# A nanobody against the Obg domain of GTPase Obg

The starting design is a 124-residue nanobody (VHH) that sits against strands and neighboring loops of the Obg domain of GTPase Obg from Gloeobacter violaceus.

Target sequence: MQFIDRSEIEVEGGRGGDGMVAYRREKYVPAGGPAGGDGGHGGAVVLEATANLQTLLDFKYRHRFEADDGTKGGPKNLTGAKGKDLVIAVPCGTVVQDAVTGETIGDLTEPGQRLVVAVGGRGGHGNTHFASNQNRAPDYATEGRLGQQRKLLLELKLL

Starting design: DVQLVESGGGLVHPGGSLRLSCAASGRTFSIYYMGWFRQAPGKDREFVAAIRSRDGKTYYADSVQGRFTISRDNDKNSVYLQMNSLKPEDTAVYYCAAAERRGVVDYADDYDYWGRGTQVTVSS

Computed backbone of the complex, before any changes:
């Protein structure tokens, strides 16, 4: 069995969903008020320590990890679904550094310990968010935000 | 479901070029990544390239970076792999793959749909 104690991976949180432009439909009314919902929040990338792994061998062929995007907002003010987090198992004793900045992000020592390594992006606002006395039926919405992108150095500390 | 059909494989001399095509049909709106993997005899299937549907971001294995280019045509639901400067070690069956969910871009097990493969042979 190969033993690997260092690996470099790329992680990206999910994008937030876009907000929606939608309007209420009323009989005999030419234009209804706004009804576009917000986009959902993107998922995060999370490392989780496990006693079931003793090497970083799983990362020999796995380098680019991306969590789910949030979904677009819907009609009738429906908020989009949050993107699912991506949970990545690592051995207990794994130290995590940002490979670009050199910053230590965390040290995963106990089974079940979690470390968020890339946050998801915020959902965009639907047109309902922008309604006001001066603009009662806005015709615009905002885009979801990108999730955090990081390059990580994983290092397994042996005693 | 999604069905993937590869074409464009063949025999080429070292230094030559080939263009692989992959046509997708079915529930293609749900595809998050499309990409290419390859498998040489006696070796593990390995990642070659992928393209993210949302924004067209491309990903390449280190071994093909700078020589291969992945692209897409959304109107035809097709993905292409332009392979330049081909080497004998590029000889393999090339598989088109598609994923409906995010995950590990360069890991074959996270791809939900697979084509039957097309043979690429680089030799004198």
């Amino acid at each position: 069995m190969q033993f690997i104690d260092r690996s470099e991976i790329e992680v990206e949180g999910g994008r937030g969903g876009d907000g929606m432009v939608a309007y209420r439909r009323e009989k005999y009314v030419p234009a209804g008020g706004p009804a576009g919902g917000d986009g959902g929040h993107g998922g995060a990338v999370v490392l989780e320590a496990t006693a079931n792994l003793q090497t970083l061998l799983d990362f020999k062929y796995r380098h680019r990890f991306e969590a789910d995007d949030g979904t677009k907002g819907g009609p009738k003010n429906l908020t989009g679904a949050k993107g699912k987090d991506l949970v990545i198992a690592v051995p207990c004793g794994t130290v995590v550094q940002d490979a670009v900045t050199g910053e230590t992000i965390g040290d995963l020592t106990e089974p079940g310990q979690r470390l968020v390594v890339a946050v998801g992006g915020r959902g965009g606002h639907g047109n309902t968010h922008f309604a006001s006395n001066q603009n009662r039926a806005p015709d615009y919405a905002t885009e979801g935000r990108l999730g955090q992108q990081r390059k990580l150095l994983l290092e397994l500390k042996l005693l | 479901d999604v069905q993937l059909v590869e074409s464009g494989g063949g025999l080429v001399h070292p230094g030559g070029s080939l263009r692989l095509s992959c046509a997708a049909s079915g529930r293609t709106f749900s595809i998050y990544y499309m990409g290419w993997f390859r498998q040489a005899p006696g070796k593990d299937r390995e990642f070659v390239a992928a393209i993210r549907s949302r924004d067209g971001k491309t990903y390449y294995a280190d071994s093909v970076q700078g020589r291969f280019t992945i692209s897409r045509d959304n109107d035809k639901n097709s993905v292409y792999l332009q392979m330049n400067s081909l080497k004998p070690e590029d000889t393999a069956v090339y598989y088109c793959a598609a994923a409906e969910r995010r995950g590990v871009v360069d890991y074959a097990d996270d791809y939900d749909y697979w084509g039957r493969g097309t043979q690429v042979t680089v030799s004198s």

Every structure and effect on binding here is a computational prediction, not a measurement. Numbering runs sequentially along each chain and follows no antibody scheme.

In CDR3, binder G103 and V105 pair backbone to backbone with target E66 and R64, while binder V104, D106 and Y107 lie along target R62 to F65. Binder R52, R54, K57 and R102 form salt bridges with an acidic patch made of target E12, E66 and D69. Binder Y32, Y33 and Y59 add hydrogen bonds to that patch.

## 1. R54K, G103L and D106G

Together, R54K, G103L and D106G are computed to be strongly unfavorable, and the candidate cannot be placed reliably on the target. Losing binder D106's side-chain bonds to target H63 and R64 may contribute, as may crowding the backbone pairing with a leucine, but no mutation is tested alone.

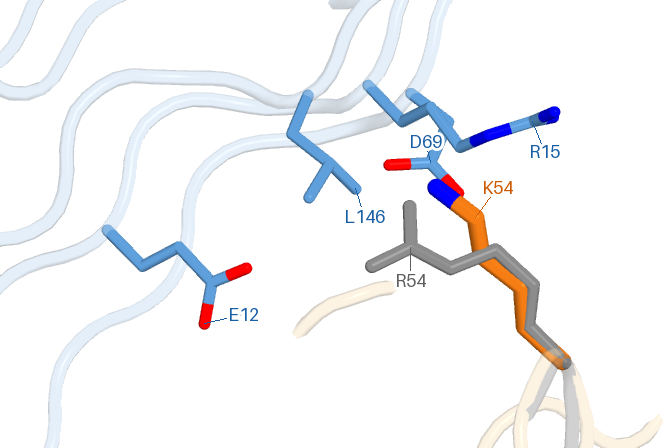
R54K laid onto the earlier pose, with the old side chain gray, the new one orange and target E12, R15, D69 and L146 blue. Each close-up shows one of several predicted models, with close polar atoms joined by dashes; the discussion ignores those that don't recur across predictions.

## 2. R52A

R52A is computed to be highly unfavorable compared with the start, leaving no dependable pose. Binder R52 bridges target E12 and E66, and alanine has neither the reach nor the charge to do so, which suggests that this arginine anchors CDR2.

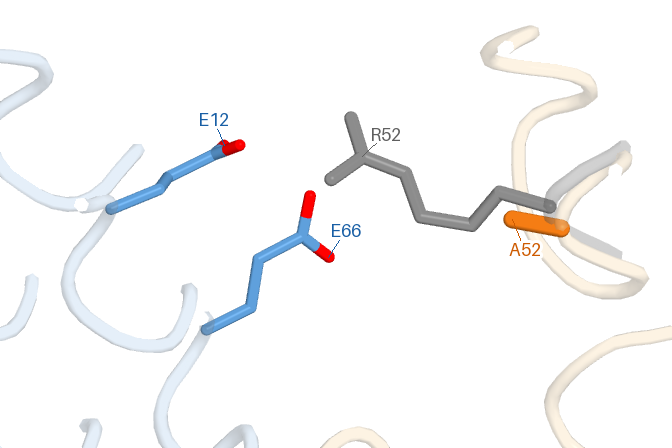
R52A beside target E12 and E66.

## 3. Y33H, R102Y and D106T

The combination of Y33H, R102Y and D106T is computed to be very unfavorable, and its placement is uncertain. It gives up the charges that pair binder R102 with target E66 and D69, and binder D106 with target R64. It also alters binder Y33, another partner of E66, so the cause cannot be narrowed down.

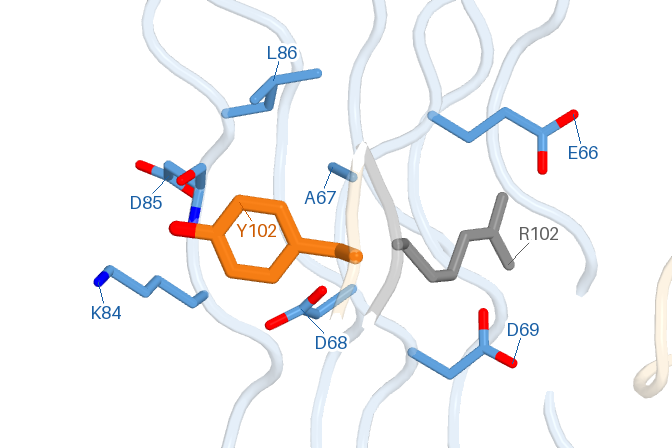
R102Y laid onto the earlier pose, near target E66 to D69 and K84 to L86.

## 4. K57Q

For K57Q, the computed effect is strongly unfavorable, and no reliable pose emerges. Glutamine is polar but cannot replace binder K57's salt bridge to target E12, so positive charge probably matters here.

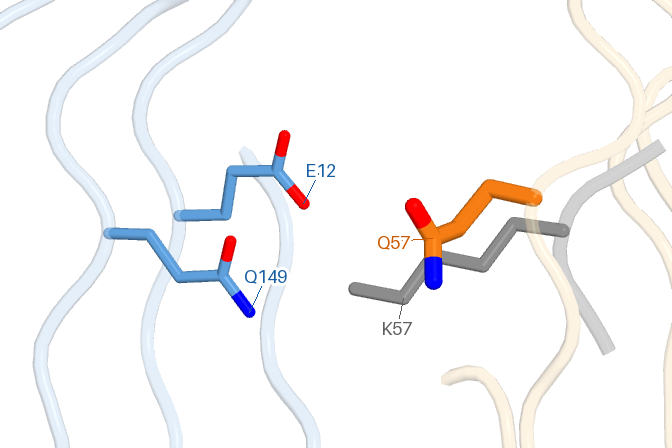
K57Q with target E12 and Q149.

## 5. V104E

V104E is computed to be sharply unfavorable, with no trustworthy pose. Binder V104 rests against target R62 and F65. A carboxylate might seem to suit the arginine, but the cost of removing it from water beside a phenyl ring likely outweighs that attraction.

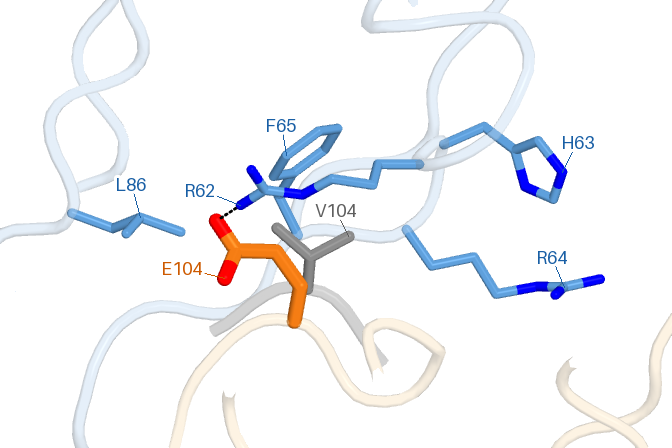
V104E among target R62 to F65 and L86.

## 6. R102K, V104I and D109G

The candidate with R102K, V104I and D109G is computed to be favorable and becomes the best design so far. Binder K102 keeps the salt bridges to target E66 and D69 but loses the hydrogen bond to the A67 backbone. Binder I104 still touches target R62 and F65, perhaps filling the space better, while position 109 has no steady contact before or after. The gain cannot be assigned to one mutation.

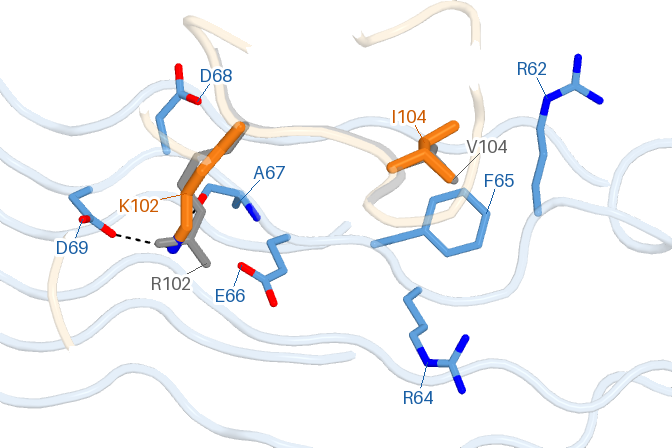
R102K and V104I along target R62 and R64 to D69.

## 7. Y59F

Against that new best design, Y59F is computed to be unfavorable. The ring stays against target R64, but its hydrogen bond and packing with target E66 disappear. The hydroxyl seems useful at this polar surface.

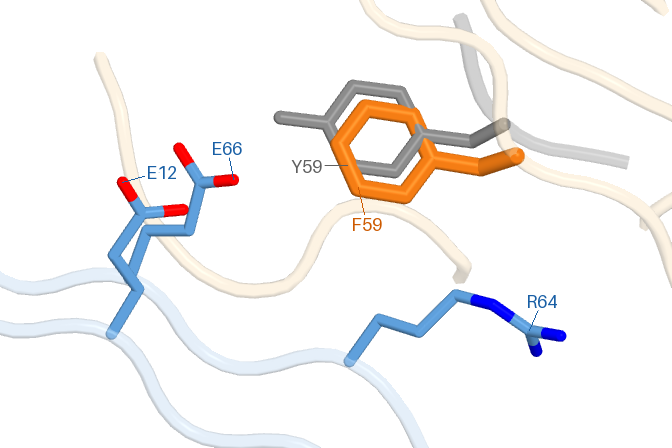
Y59F near target E12, R64 and E66.

## 8. A99K

A99K is computed to be favorable and is carried forward. Neither residue contacts the target steadily, and elsewhere binder K102 and D106 lose their packing against target D68 and R64, respectively. These contacts do not explain the gain, though extra positive charge could complement the acidic patch from a distance.

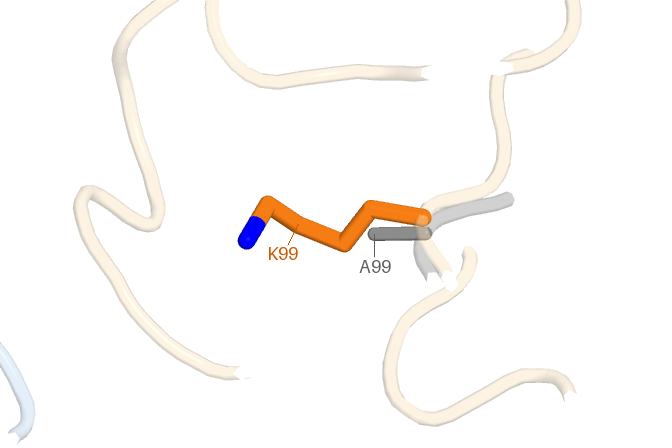
A99K, with no target residue close enough to be drawn.

## 9. Y107W

The computed effect of Y107W is about neutral, so tyrosine stays. Tryptophan loses the hydrogen bond to target R62 but still lies against it, suggesting that an aromatic face matters more here than the hydroxyl.

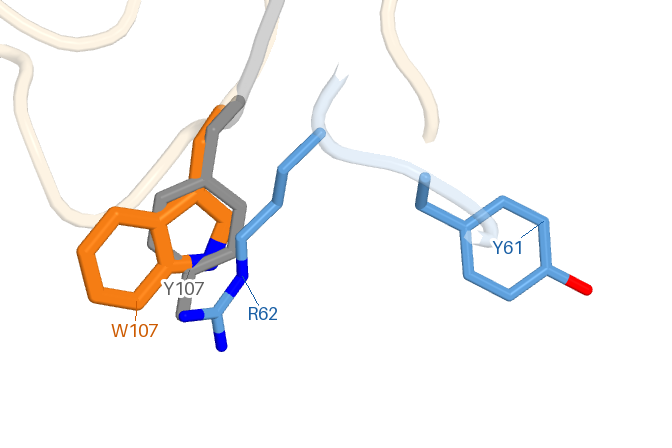
Y107W beside target Y61 and R62.

## 10. K102A

K102A is computed to be favorable and joins the best design so far. Binder A102 gives up the salt bridges to target E66 and D69, but still touches E66 and makes a backbone hydrogen bond to target D68. Binder Y32 now nestles against target D69, and binder R54 gains a salt bridge to target E12. A small residue may let these neighbors settle more closely.

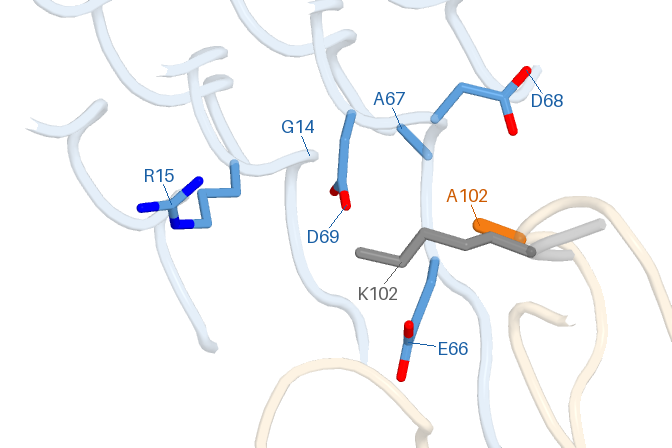
K102A with target G14, R15 and E66 to D69.

## 11. R54T, K57W and I104L

As a set, R54T, K57W and I104L are computed to be strongly unfavorable. The nanobody adopts a different pose: binder W57 meets target Y140, binder L104 touches target D18, A141 and T142, and binder T54 has no steady partner. Removing two positive charges that paired with target E12 plausibly releases the original site, although the leucine may also contribute.

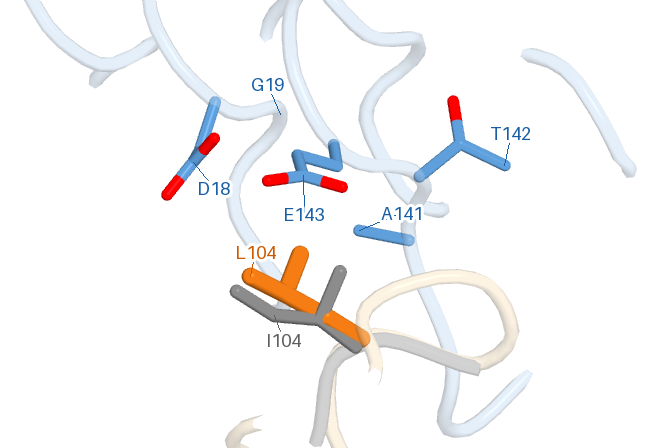
I104L with the old binder laid onto the new pose, near target D18, G19 and A141 to E143.

## 12. Y107R

Y107R is computed to be unfavorable by a wide margin. Arginine still touches target R62, but the hydrogen bond is gone and two positive charges now sit together. Repulsion is the likely cause, and a regained backbone hydrogen bond from binder Y60 to target R64 does not compensate.

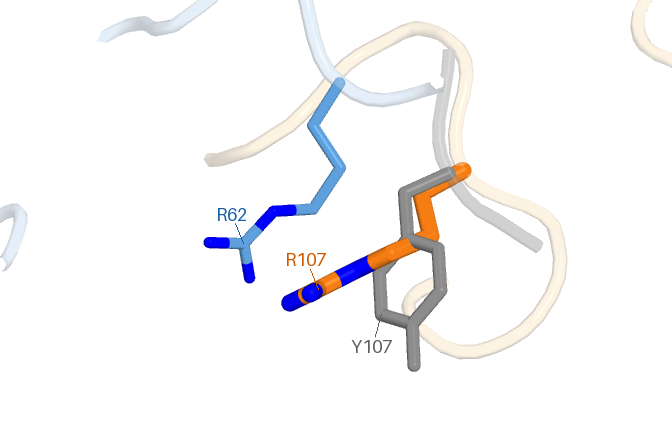
Y107R next to target R62.

## 13. A102E

With A102E, the computed outcome is very unfavorable. Glutamate extends the contact from target E66 to A67 and D68 and hydrogen-bonds to the D69 backbone. It also brings negative charge close to D68 and D69, which probably costs more than the added contacts return.

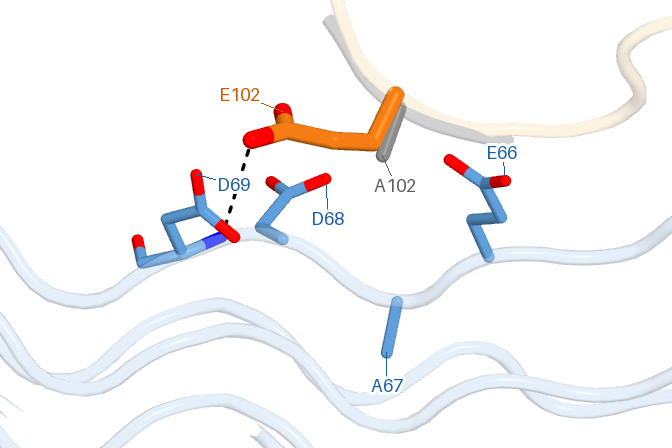
A102E facing target E66, A67, D68 and D69.

## 14. A102V

A102V is also computed to be strongly unfavorable. Valine touches target E66, A67 and D68 but lacks alanine's backbone hydrogen bond. Some contacts form elsewhere, while binder Y32 loses its packing on target D69 and binder R101 its salt bridge to target D68. Since valine is uncharged, branched bulk alone appears enough to disturb the loop.

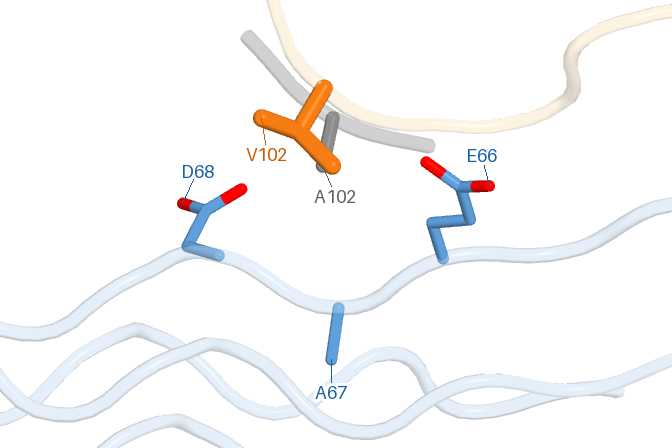
A102V against target E66, A67 and D68.

## 15. R52K

The mutation R52K is computed to be unfavorable. Lysine pairs with target E66 and D69 instead of E12 and E66. Binder R54 also leaves E12, picking up target G16 and D18. Charge alone seems insufficient, and arginine's longer, forked side chain may be what spans the two glutamates.

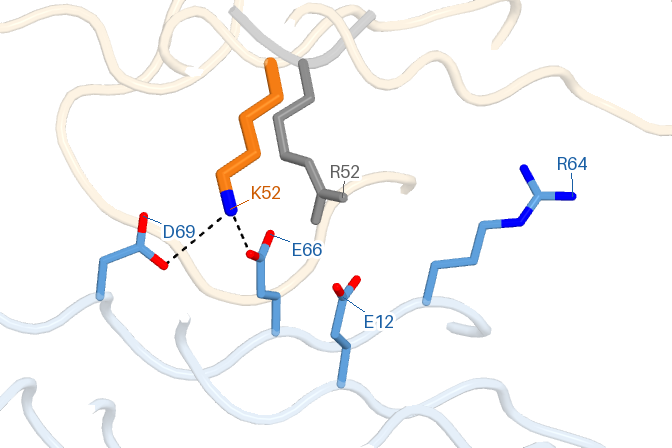
R52K amid target E12, R64, E66 and D69.

## 16. Y59L, A102R and I104Y

Combining Y59L, A102R and I104Y is computed to be highly unfavorable. Binder L59 still touches target R64, binder R102 bridges target E12, E66 and D69, and binder Y104 reaches on to target L86. Yet binder Y32's packing and R101's salt bridge are lost, as with A102V. Bulk at 102 is therefore a suspect, though it is not isolated here.

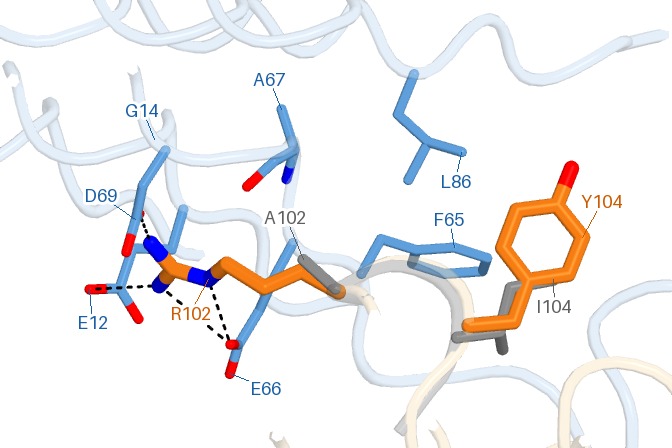
A102R and I104Y with target residues including E12, F65, E66, D69 and L86.

## 17. A102R, I104A and G109D

The joint effect of A102R, I104A and G109D is computed to be strongly unfavorable. Binder R102 lies near the like charge of target K84, binder A104 offers target R62 and F65 less surface, and binder D109 makes no steady contact. Binder Y32 and R101 lose their holds on target D69 and D68. Any of the mutations could contribute.

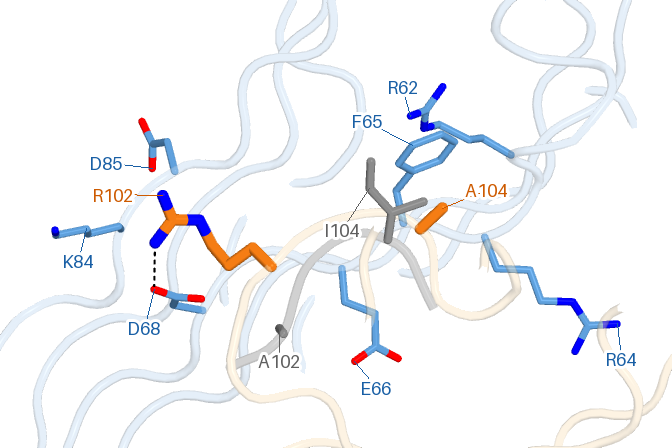
A102R and I104A with target residues including R62, F65, E66, D68 and K84.

## The final design

The best design overall is candidate 10, which differs from the start by A99K, R102A, V104I and D109G. It is computed to be far more favorable than the start, and its interface is predicted with confidence.

Final sequence: DVQLVESGGGLVHPGGSLRLSCAASGRTFSIYYMGWFRQAPGKDREFVAAIRSRDGKTYYADSVQGRFTISRDNDKNSVYLQMNSLKPEDTAVYYCAAKERAGIVDYAGDYDYWGRGTQVTVSS

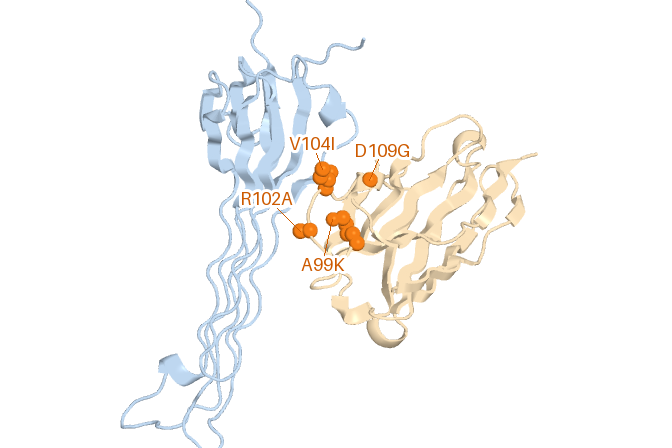
The whole final complex, with the target pale blue, the binder pale orange and the side chains that differ from the start as orange spheres.

## What this target wants from a binder

The predictions favor a CDR3 that pairs its backbone with target R64 and E66 through binder V105 and G103, beside a positively charged CDR2. Binder R52, R54 and K57 all engage target E12, with arginine preferred over lysine at 52. Binder Y32, Y33, R101 and D106 supply further polar contacts, though none is tested alone.

Against target R62 and F65, the predictions favor a branched hydrophobic residue at binder 104, and beside R62 an aromatic ring at 107. Tyrosine is preferred to phenylalanine at 59, although its hydrogen bond is absent from the final interface. Alanine does best at 102, and lysine at 99 helps without steady target contact.

The changes to avoid are stripping positive charge from CDR2, placing glutamate at 102 or 104, putting arginine at 107, and enlarging the alanine at 102, where extra contacts do not bring better predicted binding.